The starting design was an 84-residue minibinder directed at an organic solvent tolerance-like N-terminal domain-containing protein from Bacillota.

Target sequence, possibly a single domain of the protein: MPGVVIASPFPFPDHEATTNVVVYQEQDTEDQGPISTVLYDGPAIYDEKAKIVYNKDSKQISLSGMLIIHGDVQALEGKTAFQGFVLIGEEKKQIYTVRKPKLLGVIYSTEIDLL

Starting binder sequence: GPENLNEPVYVRVRLPFEGEDVVWPFAARRGEARSPRKLRRRLREAIREMAPAMSSREINKILRIVARGGASIRVWRAPGSRNQ

Here is the predicted structure of the unmutated complex.
């Protein structure tokens, strides 16, 4: 089910989630070019702070920021077969990693690092 | 201008624990969030409130990870707080 978010039962600072984002996935087709599937369309906390991280091969990766979404965006999973992007205003940002930290065994939030 | 250390804040501490990525959100005062020792004290209190069955040994493991810089800590103005 596209766009399904399982809300965390614990308090979240929703008043800080003032940025509207569209999280989507592109899939190439043989004949038609890429098609897009929306995974989430709604508010997020957007931290625009640039950051440098290193991957498992010690290669430098430049992140442009990150998002925090209240709850579990179920369709957003970290398989390399899916090309994930976020639209923020008119800017298209590529997803680098997704984290889903838990509180007492329940996914609290979906955190997205952006290139 | 001088920072209001009594301002209520919401703190999110995210850390690896026993093979999982876990998060501990809790209310604090800004002054508590600014001090590493006071932050850990407030975190201990919050864990005892949210997870009363957790042993002191487990809590101390969490606090050691935080003390070593192994946690991602974010602070926001508390929900529904009013400017005074």
């Amino acid at each position: 089910m596209p766009g399904v978010v399982i809300a965390s039962p614990f308090p979240f600072p929703d008043h800080e989630a003032t940025t509207n984002v569209v999280v989507y996935q592109e899939q190439d087709t043989e004949d038609q070019g890429p098609i897009s599937t929306v995974l989430y369309d709604g508010p997020a906390i957007y931290d625009e702070k640039a950051k440098i991280v290193y991957n498992k091969d010690s290669k430098q990766i430049s992140l442009s920021g990150m998002l925090i979404i209240h709850g579990d965006v179920q369709a957003l999973e970290g398989k390399t077969a899916f090309q994930g992007f976020v639209l923020i205003g008119e800017e298209k940002k590529q997803i680098y990693t997704v984290r889903k930290p838990k509180l007492l065994g329940v996914i609290y939030s979906t955190e997205i690092d952006l290139l | 201008g001088p920072e209001n250390l009594n301002e209520p804040v919401y703190v999110r501490v995210r850390l690896p624990f026993e093979g999982e990525d876990v998060v501990w959100p809790f209310a604090a005062r800004r002054g508590e969030a600014r001090s590493p020792r006071k932050l850990r004290r407030r975190l201990r209190e919050a864990i005892r409130e949210m997870a009363p069955a957790m042993s002191s040994r487990e809590i101390n493991k969490i606090l050691r990870i935080v003390a070593r810089g192994g946690a991602s800590i974010r602070v926001w103005r508390a929900p529904g707080s009013r400017n005074q």

All structures and binding effects described here were computed, not measured.

The binder met the target mainly through its three strands. In strand 1, Y10 lay against target P13, while R12 and R14 formed salt bridges with target E111. Strand 2 made backbone hydrogen bonds to target K102 through D21 and V23, and its V23, W24 and P25 side chains together covered target P101, L103, L104 and Y108. In strand 3, R74 paired with target D47, and W76 rested among target P13, E16, I45 and I68.

Each trial mutated the best binder so far, called the parent.

## Trial 1: R14Q

Model output for R14Q indicated impaired binding to the target. In strand 1, glutamine still touched target P101 but gave up the salt bridge to target E111 and the contact with target R99. That salt bridge probably outweighed any repulsion between the binder's arginine and target R99. The parent was kept.

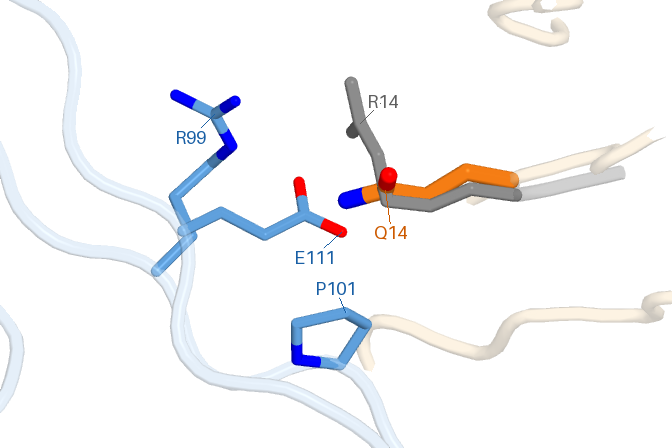
Binder R14Q, with the old side chain in gray, the new one in orange, and target R99, P101 and E111 in blue. Each close-up shows one of several predicted models, with close polar atoms joined by dashes; the text follows the consensus of the predictions, so the two can differ.

## Trial 2: R12I/R74A

The modeled complex suggested that R12I/R74A loosened binding relative to the parent. Binder I12 traded the salt bridge with target E111 for nonpolar contact with target P13, and binder A74 no longer reached target D47. Either lost charge pair could have been responsible, and neither mutation was retained.

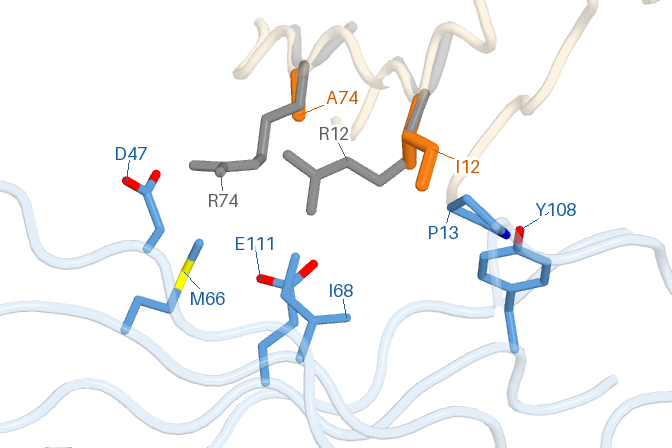
Binder R12I/R74A with target P13, D47 and E111.

## Trial 3: W24T

The predicted consequence of W24T was greatly weakened binding, so the parent stood. The strand 2 tryptophan had covered target L103 and L104, whereas the variant could not be placed reliably on the target. Threonine was plausibly too small and polar to shield these leucines.

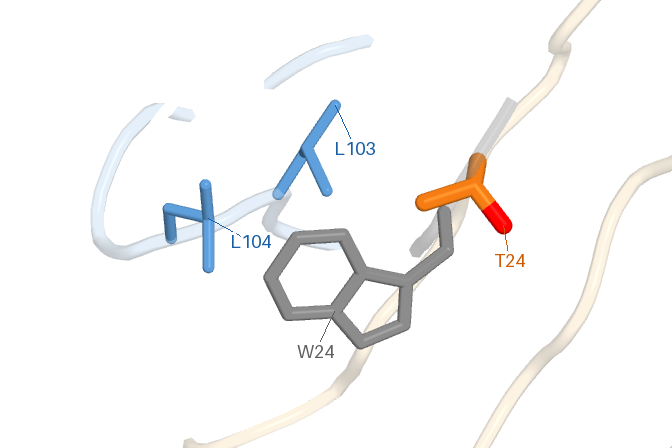
Binder W24T beside target L103 and L104.

## Trial 4: W76L

Variant W76L had much lower predicted affinity than the parent and was dropped. In strand 3, leucine held on to target I45 but not P13, E16 or I68. Binder W24 also lost target L104, and binder M50 lost target L103. A branched aliphatic side chain apparently could not span the patch that the flat ring had covered.

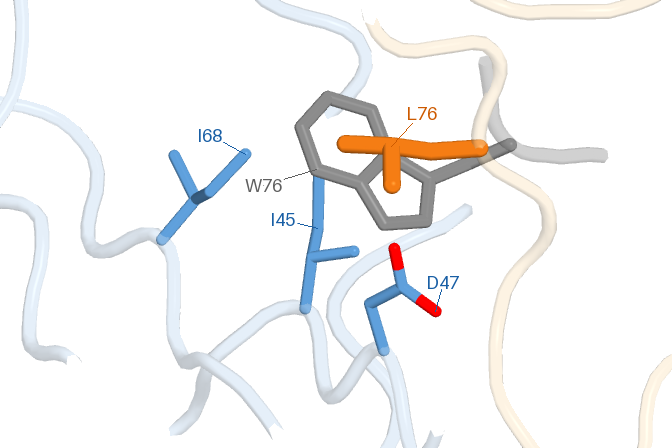
Binder W76L near target I45, D47 and I68, with the old binder laid onto the new pose.

## Trial 5: W24M/A51R

For W24M/A51R, the model reported impaired binding. Binder M24 made no lasting contact with target L103 or L104, although R51, in a binder loop, now reached the latter. New salt bridges joined binder D21 to target R99 and binder R77 to target E16. These gains seemingly did not make up for the tryptophan, and the parent remained.

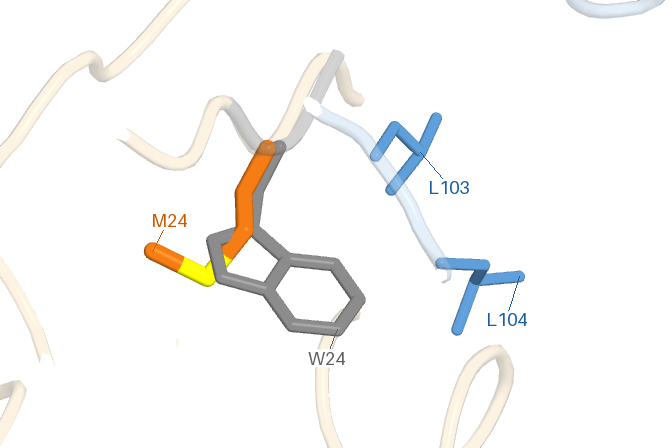
Binder W24M with target L103 and L104.

## Trial 6: P25I/A78P

Modeling suggested that P25I/A78P bound more loosely than the parent. Binder I25 left target L103 for F12, P13 and I68 while keeping Y108, and binder loop residue P78 met target E16. The whole binder shifted, separating its W24 from target L104 and its W76 from target P13. The new contacts may have come at the expense of more useful ones, and the pair was discarded.

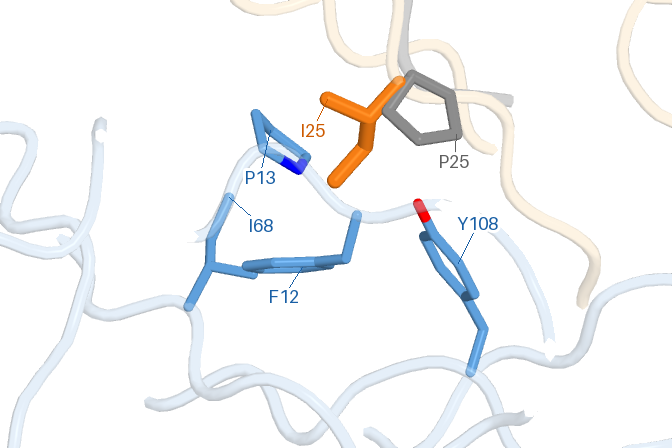
Binder P25I with target F12, P13, I68 and Y108, the old binder overlaid on the new pose.

## Trial 7: V22I/P25A

The computed consequence of V22I/P25A was strengthened binding, and this variant became the parent. In strand 2, I22 only grazed target P101 and K102, as valine had, while A25 kept target Y108 and released L103. Binder D21 gained a salt bridge to target R99, but binder E20 lost its bridge to target K102. These contacts did not explain the gain or show which mutation produced it.

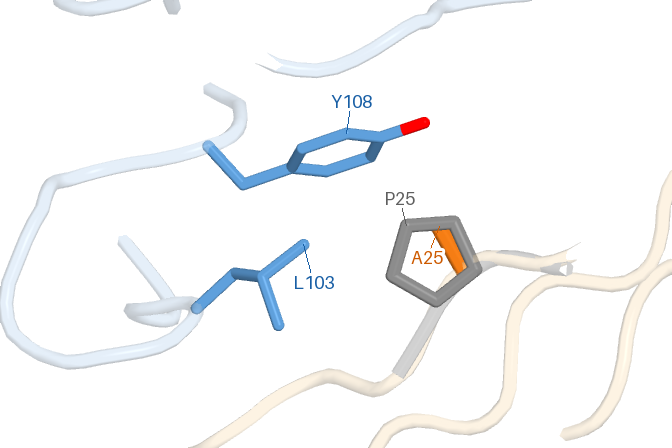
Binder P25A beside target L103 and Y108.

## Trial 8: R14Q

On the new parent, variant R14Q had much lower predicted affinity and was set aside. Binder Q14 again retained target P101 without the salt bridge to E111, and the pairing of binder D21 with target R99 also disappeared. A loss in both backgrounds suggested that arginine's charge and reach suited this position.

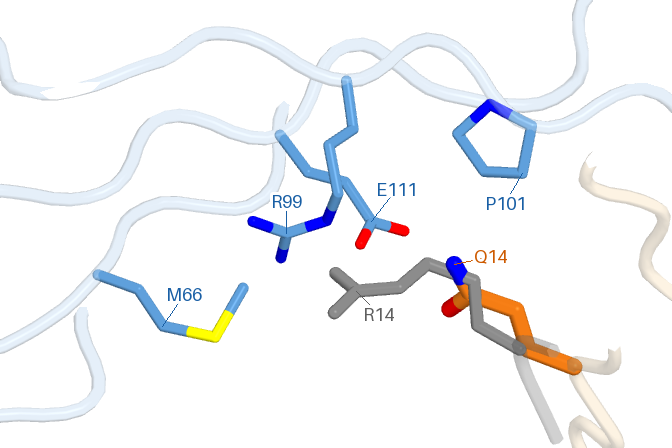
Binder R14Q with target M66, R99, P101 and E111.

## Trial 9: V23W/A51Y/P79H

Model output for V23W/A51Y/P79H showed severely impaired binding, with no dependable placement on the target. Binder V23 had fitted among target P101, L103 and Y108 while its backbone bonded to K102. Tryptophan may have crowded this strand pairing, although the loop mutations near target L104 and H15 could also have contributed. None was carried forward.

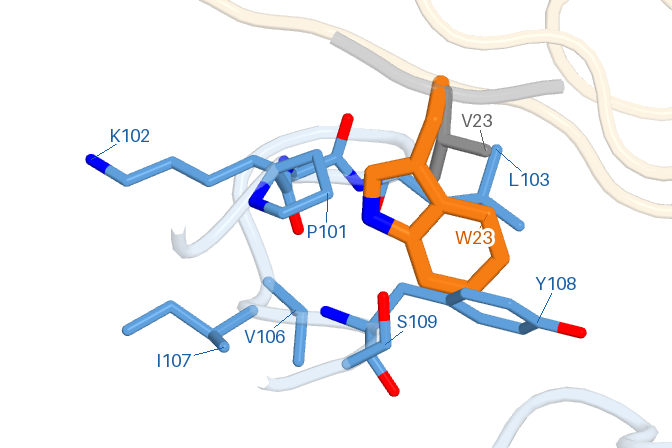
Binder V23W laid onto the earlier design's pose, near target P101, K102, L103 and Y108.

## Trial 10: R74T

The modeled complex pointed to looser binding for R74T, leaving the parent in place. The short, neutral threonine in strand 3 merely brushed target I68, and the salt bridge to target D47 was gone. This single mutation supported a role for a long, positive side chain opposite that aspartate.

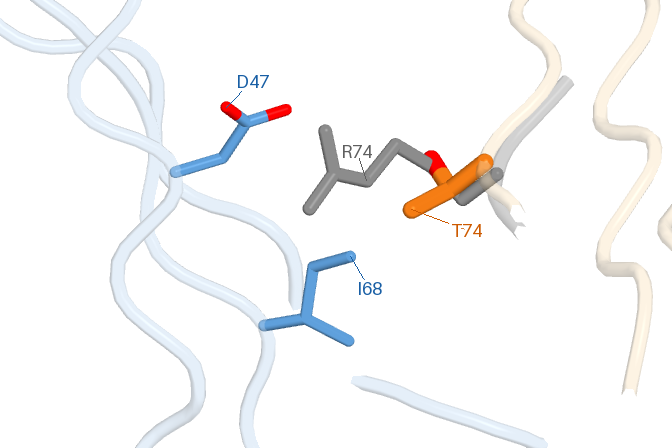
Binder R74T with target D47 and I68.

## Trial 11: W76F

The predicted effect of W76F was strengthened binding, and the mutation was carried forward. Binder F76 gave up target I68 but, unlike leucine, kept P13 and E16 as well as I45. Binder E20 also regained its salt bridge to target K102. The smaller ring may have fitted more comfortably while still offering a flat aromatic face.

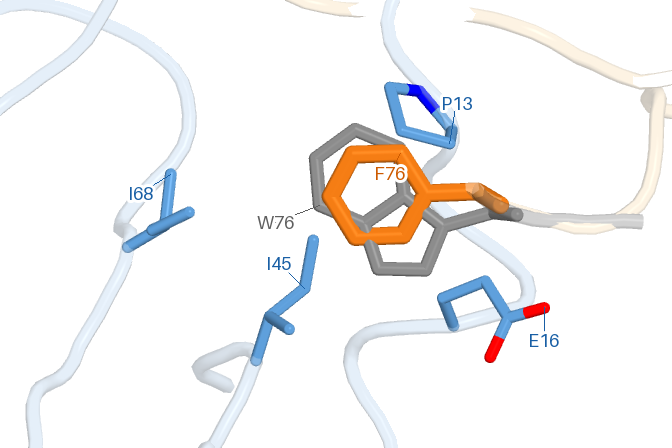
Binder W76F among target P13, E16, I45 and I68.

## Trial 12: A25P/R74F

Variant A25P/R74F had far lower computed affinity than the parent and was dropped. Restoring binder P25 recovered contact with target L103, while binder F74 exchanged the salt bridge to target D47 for nonpolar contact with M66. The missing charge pair was a likely cost, but the proline also reversed part of trial 7, so the causes could not be separated.

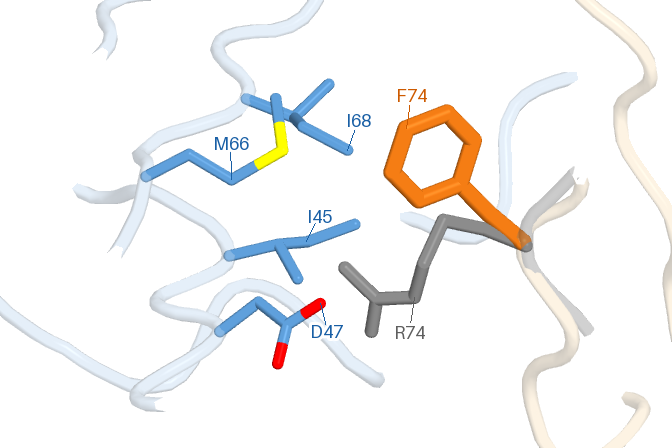
Binder R74F with target I45, D47, M66 and I68.

## Trial 13: N6D/R12Y/D21T

For N6D/R12Y/D21T, the model indicated improved binding, and all three mutations entered the parent. In place of the salt bridge to target E111, binder Y12 lay against target I68, Y108 and E111 and hydrogen-bonded to S109 and E111. Binder T21 kept the contacts of the aspartate, and loop residue D6 stayed clear of the target. Tyrosine, which combines a packing surface with a polar tip, seemed the likeliest contributor, though it was not tested alone.

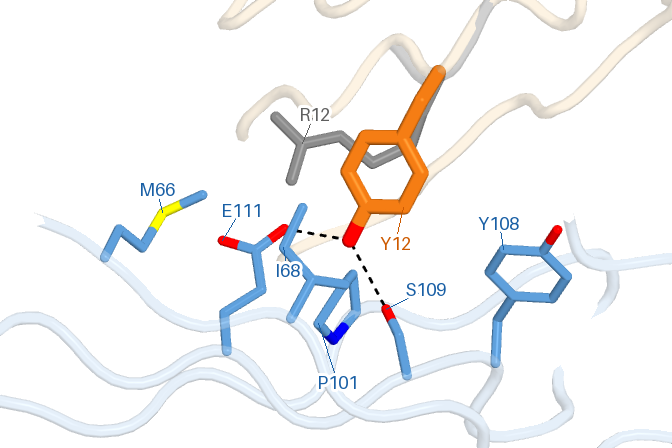
Binder R12Y with target I68, Y108, S109 and E111.

## Trial 14: R77K/P79V

The modeled complex suggested that R77K/P79V left binding essentially unchanged, and the parent was kept. In strand 3, K77 preserved the backbone hydrogen bonds to target H15 and E16 but lacked arginine's salt bridge to E16. In the following loop, V79 leaned on target H15 as proline had. That salt bridge therefore appeared dispensable.

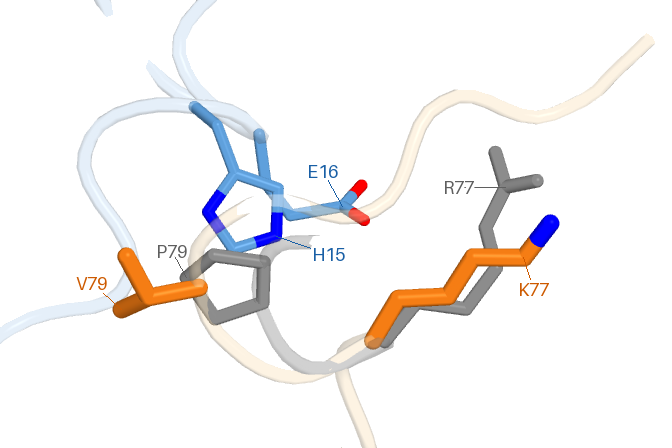
Binder R77K/P79V beside target H15 and E16.

## Trial 15: T21D

The expected consequence of T21D was preserved binding, so the parent kept threonine. Either binder residue touched target P101 and bonded through its backbone to target K102. Binder E20 recovered its salt bridge to target K102 without evident benefit. This reversion implied that D21T had added little in trial 13.

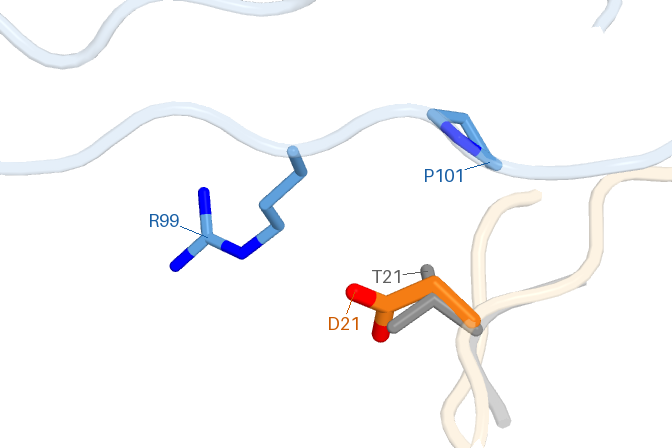
Binder T21D with target R99 and P101.

## Trial 16: M50F/F76N/R77K

Variant M50F/F76N/R77K had much lower predicted affinity than the parent and was discarded. Binder N76 still met target P13 and E16 but lost the hydrophobic I45. Binder F50, in helix 2, only skimmed target L104, and binder K77 behaved as in trial 14. Replacing the ring with a small polar amide was the most plausible cause, although it was not isolated.

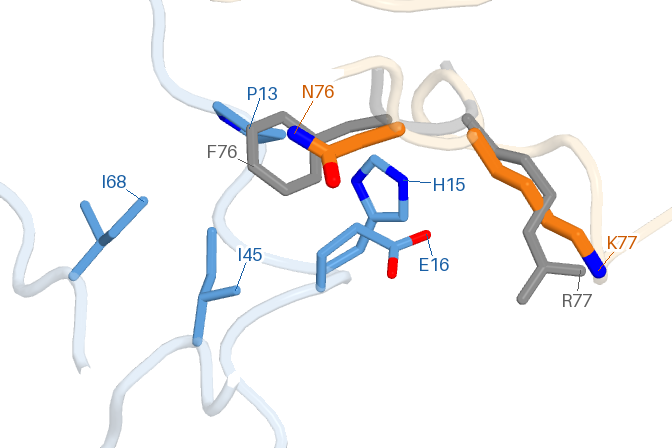
Binder F76N/R77K with target P13, H15, E16 and I45.

## Trial 17: E20K/F76D

Model output for E20K/F76D showed sharply impaired binding and no trustworthy bound arrangement, so the parent stood. Binder D76 would have put a negative charge near target I45 and E16, and binder K20 a positive one near target K102. Charge repulsion and the loss of the ring could both have contributed.

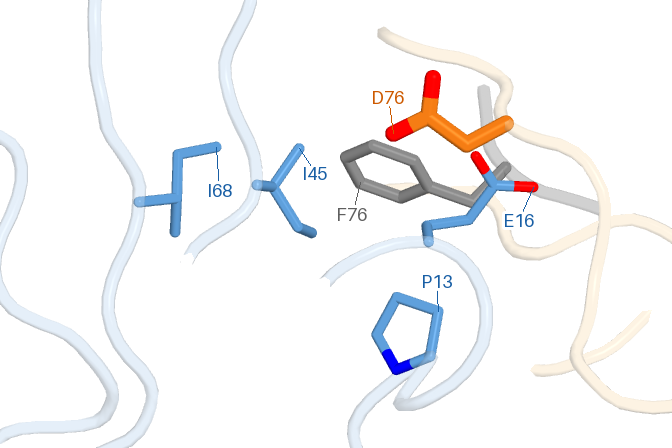
Binder F76D with target P13, E16, I45 and I68.

## Trial 18: T21F

Modeling suggested that T21F did not appreciably change binding, and it was not adopted. Binder F21 added contact with target R99 while keeping P101 and the backbone bond to K102. Aspartate, threonine and phenylalanine all fared similarly, so this strand 2 position probably worked mainly through its backbone.

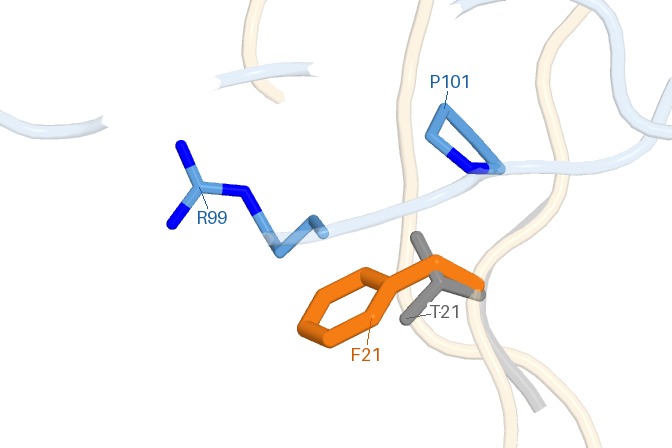
Binder T21F beside target R99 and P101.

## Trial 19: Y12Q/V13I/T21D

The predicted consequence of Y12Q/V13I/T21D was weakened binding, and the parent was retained. Binder Q12 touched and hydrogen-bonded to target Y108 but lost I68, S109 and E111, while binder R14 slipped away from target R99 and P101. Binder I13 made no persistent contact and T21D alone had been neutral, which pointed to the missing tyrosine.

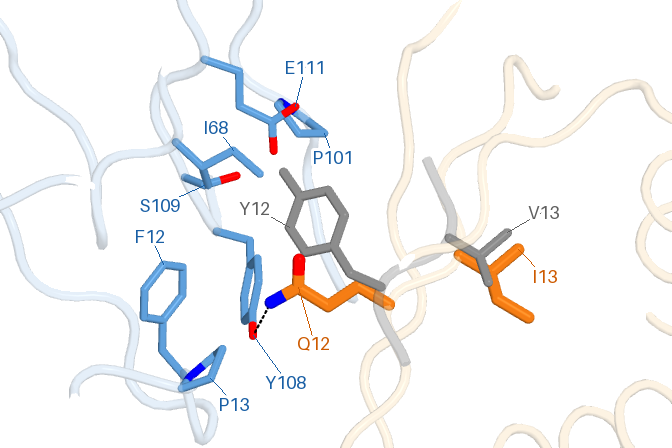
Binder Y12Q/V13I with target I68, Y108, S109 and E111.

## The resulting design

The best design overall came from trial 13 and carried N6D/R12Y/D21T/V22I/P25A/W76F. Its predicted binding was far better than that of the starting design, and its interface was modeled with confidence.

Final binder sequence: GPENLDEPVYVYVRLPFEGETIVWAFAARRGEARSPRKLRRRLREAIREMAPAMSSREINKILRIVARGGASIRVFRAPGSRNQ

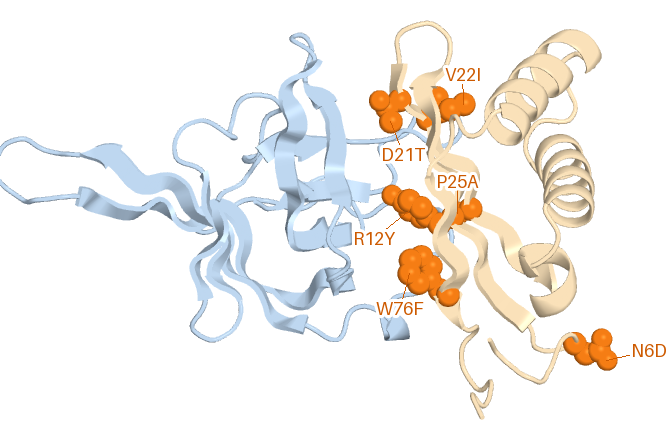
The whole final complex, with the target in pale blue, the binder in pale orange and the side chains that differ from the start as orange spheres.

## What the target wants from a binder

The predictions favored aromatic side chains at three binder positions: tyrosine at 12, to pack near target I68 and Y108 and hydrogen-bond to S109 and E111; tryptophan at 24, over target L103 and L104; and phenylalanine at 76, across target P13, E16 and I45. They also favored arginines at binder positions 14 and 74, opposite target E111 and D47 respectively.

Along strand 2, the preferred design paired its backbone with target K102 and carried V23 together with the I22/A25 combination. Binder position 21 accepted varied side chains, and R77K/P79V was tolerated.

The changes to avoid, by these predictions, were removing the charge at binder position 14 or 74 and putting nonaromatic residues at 24 or 76. Added bulk at 23 or 25 and glutamine at 12 also looked unfavorable, although they were tried only alongside other mutations.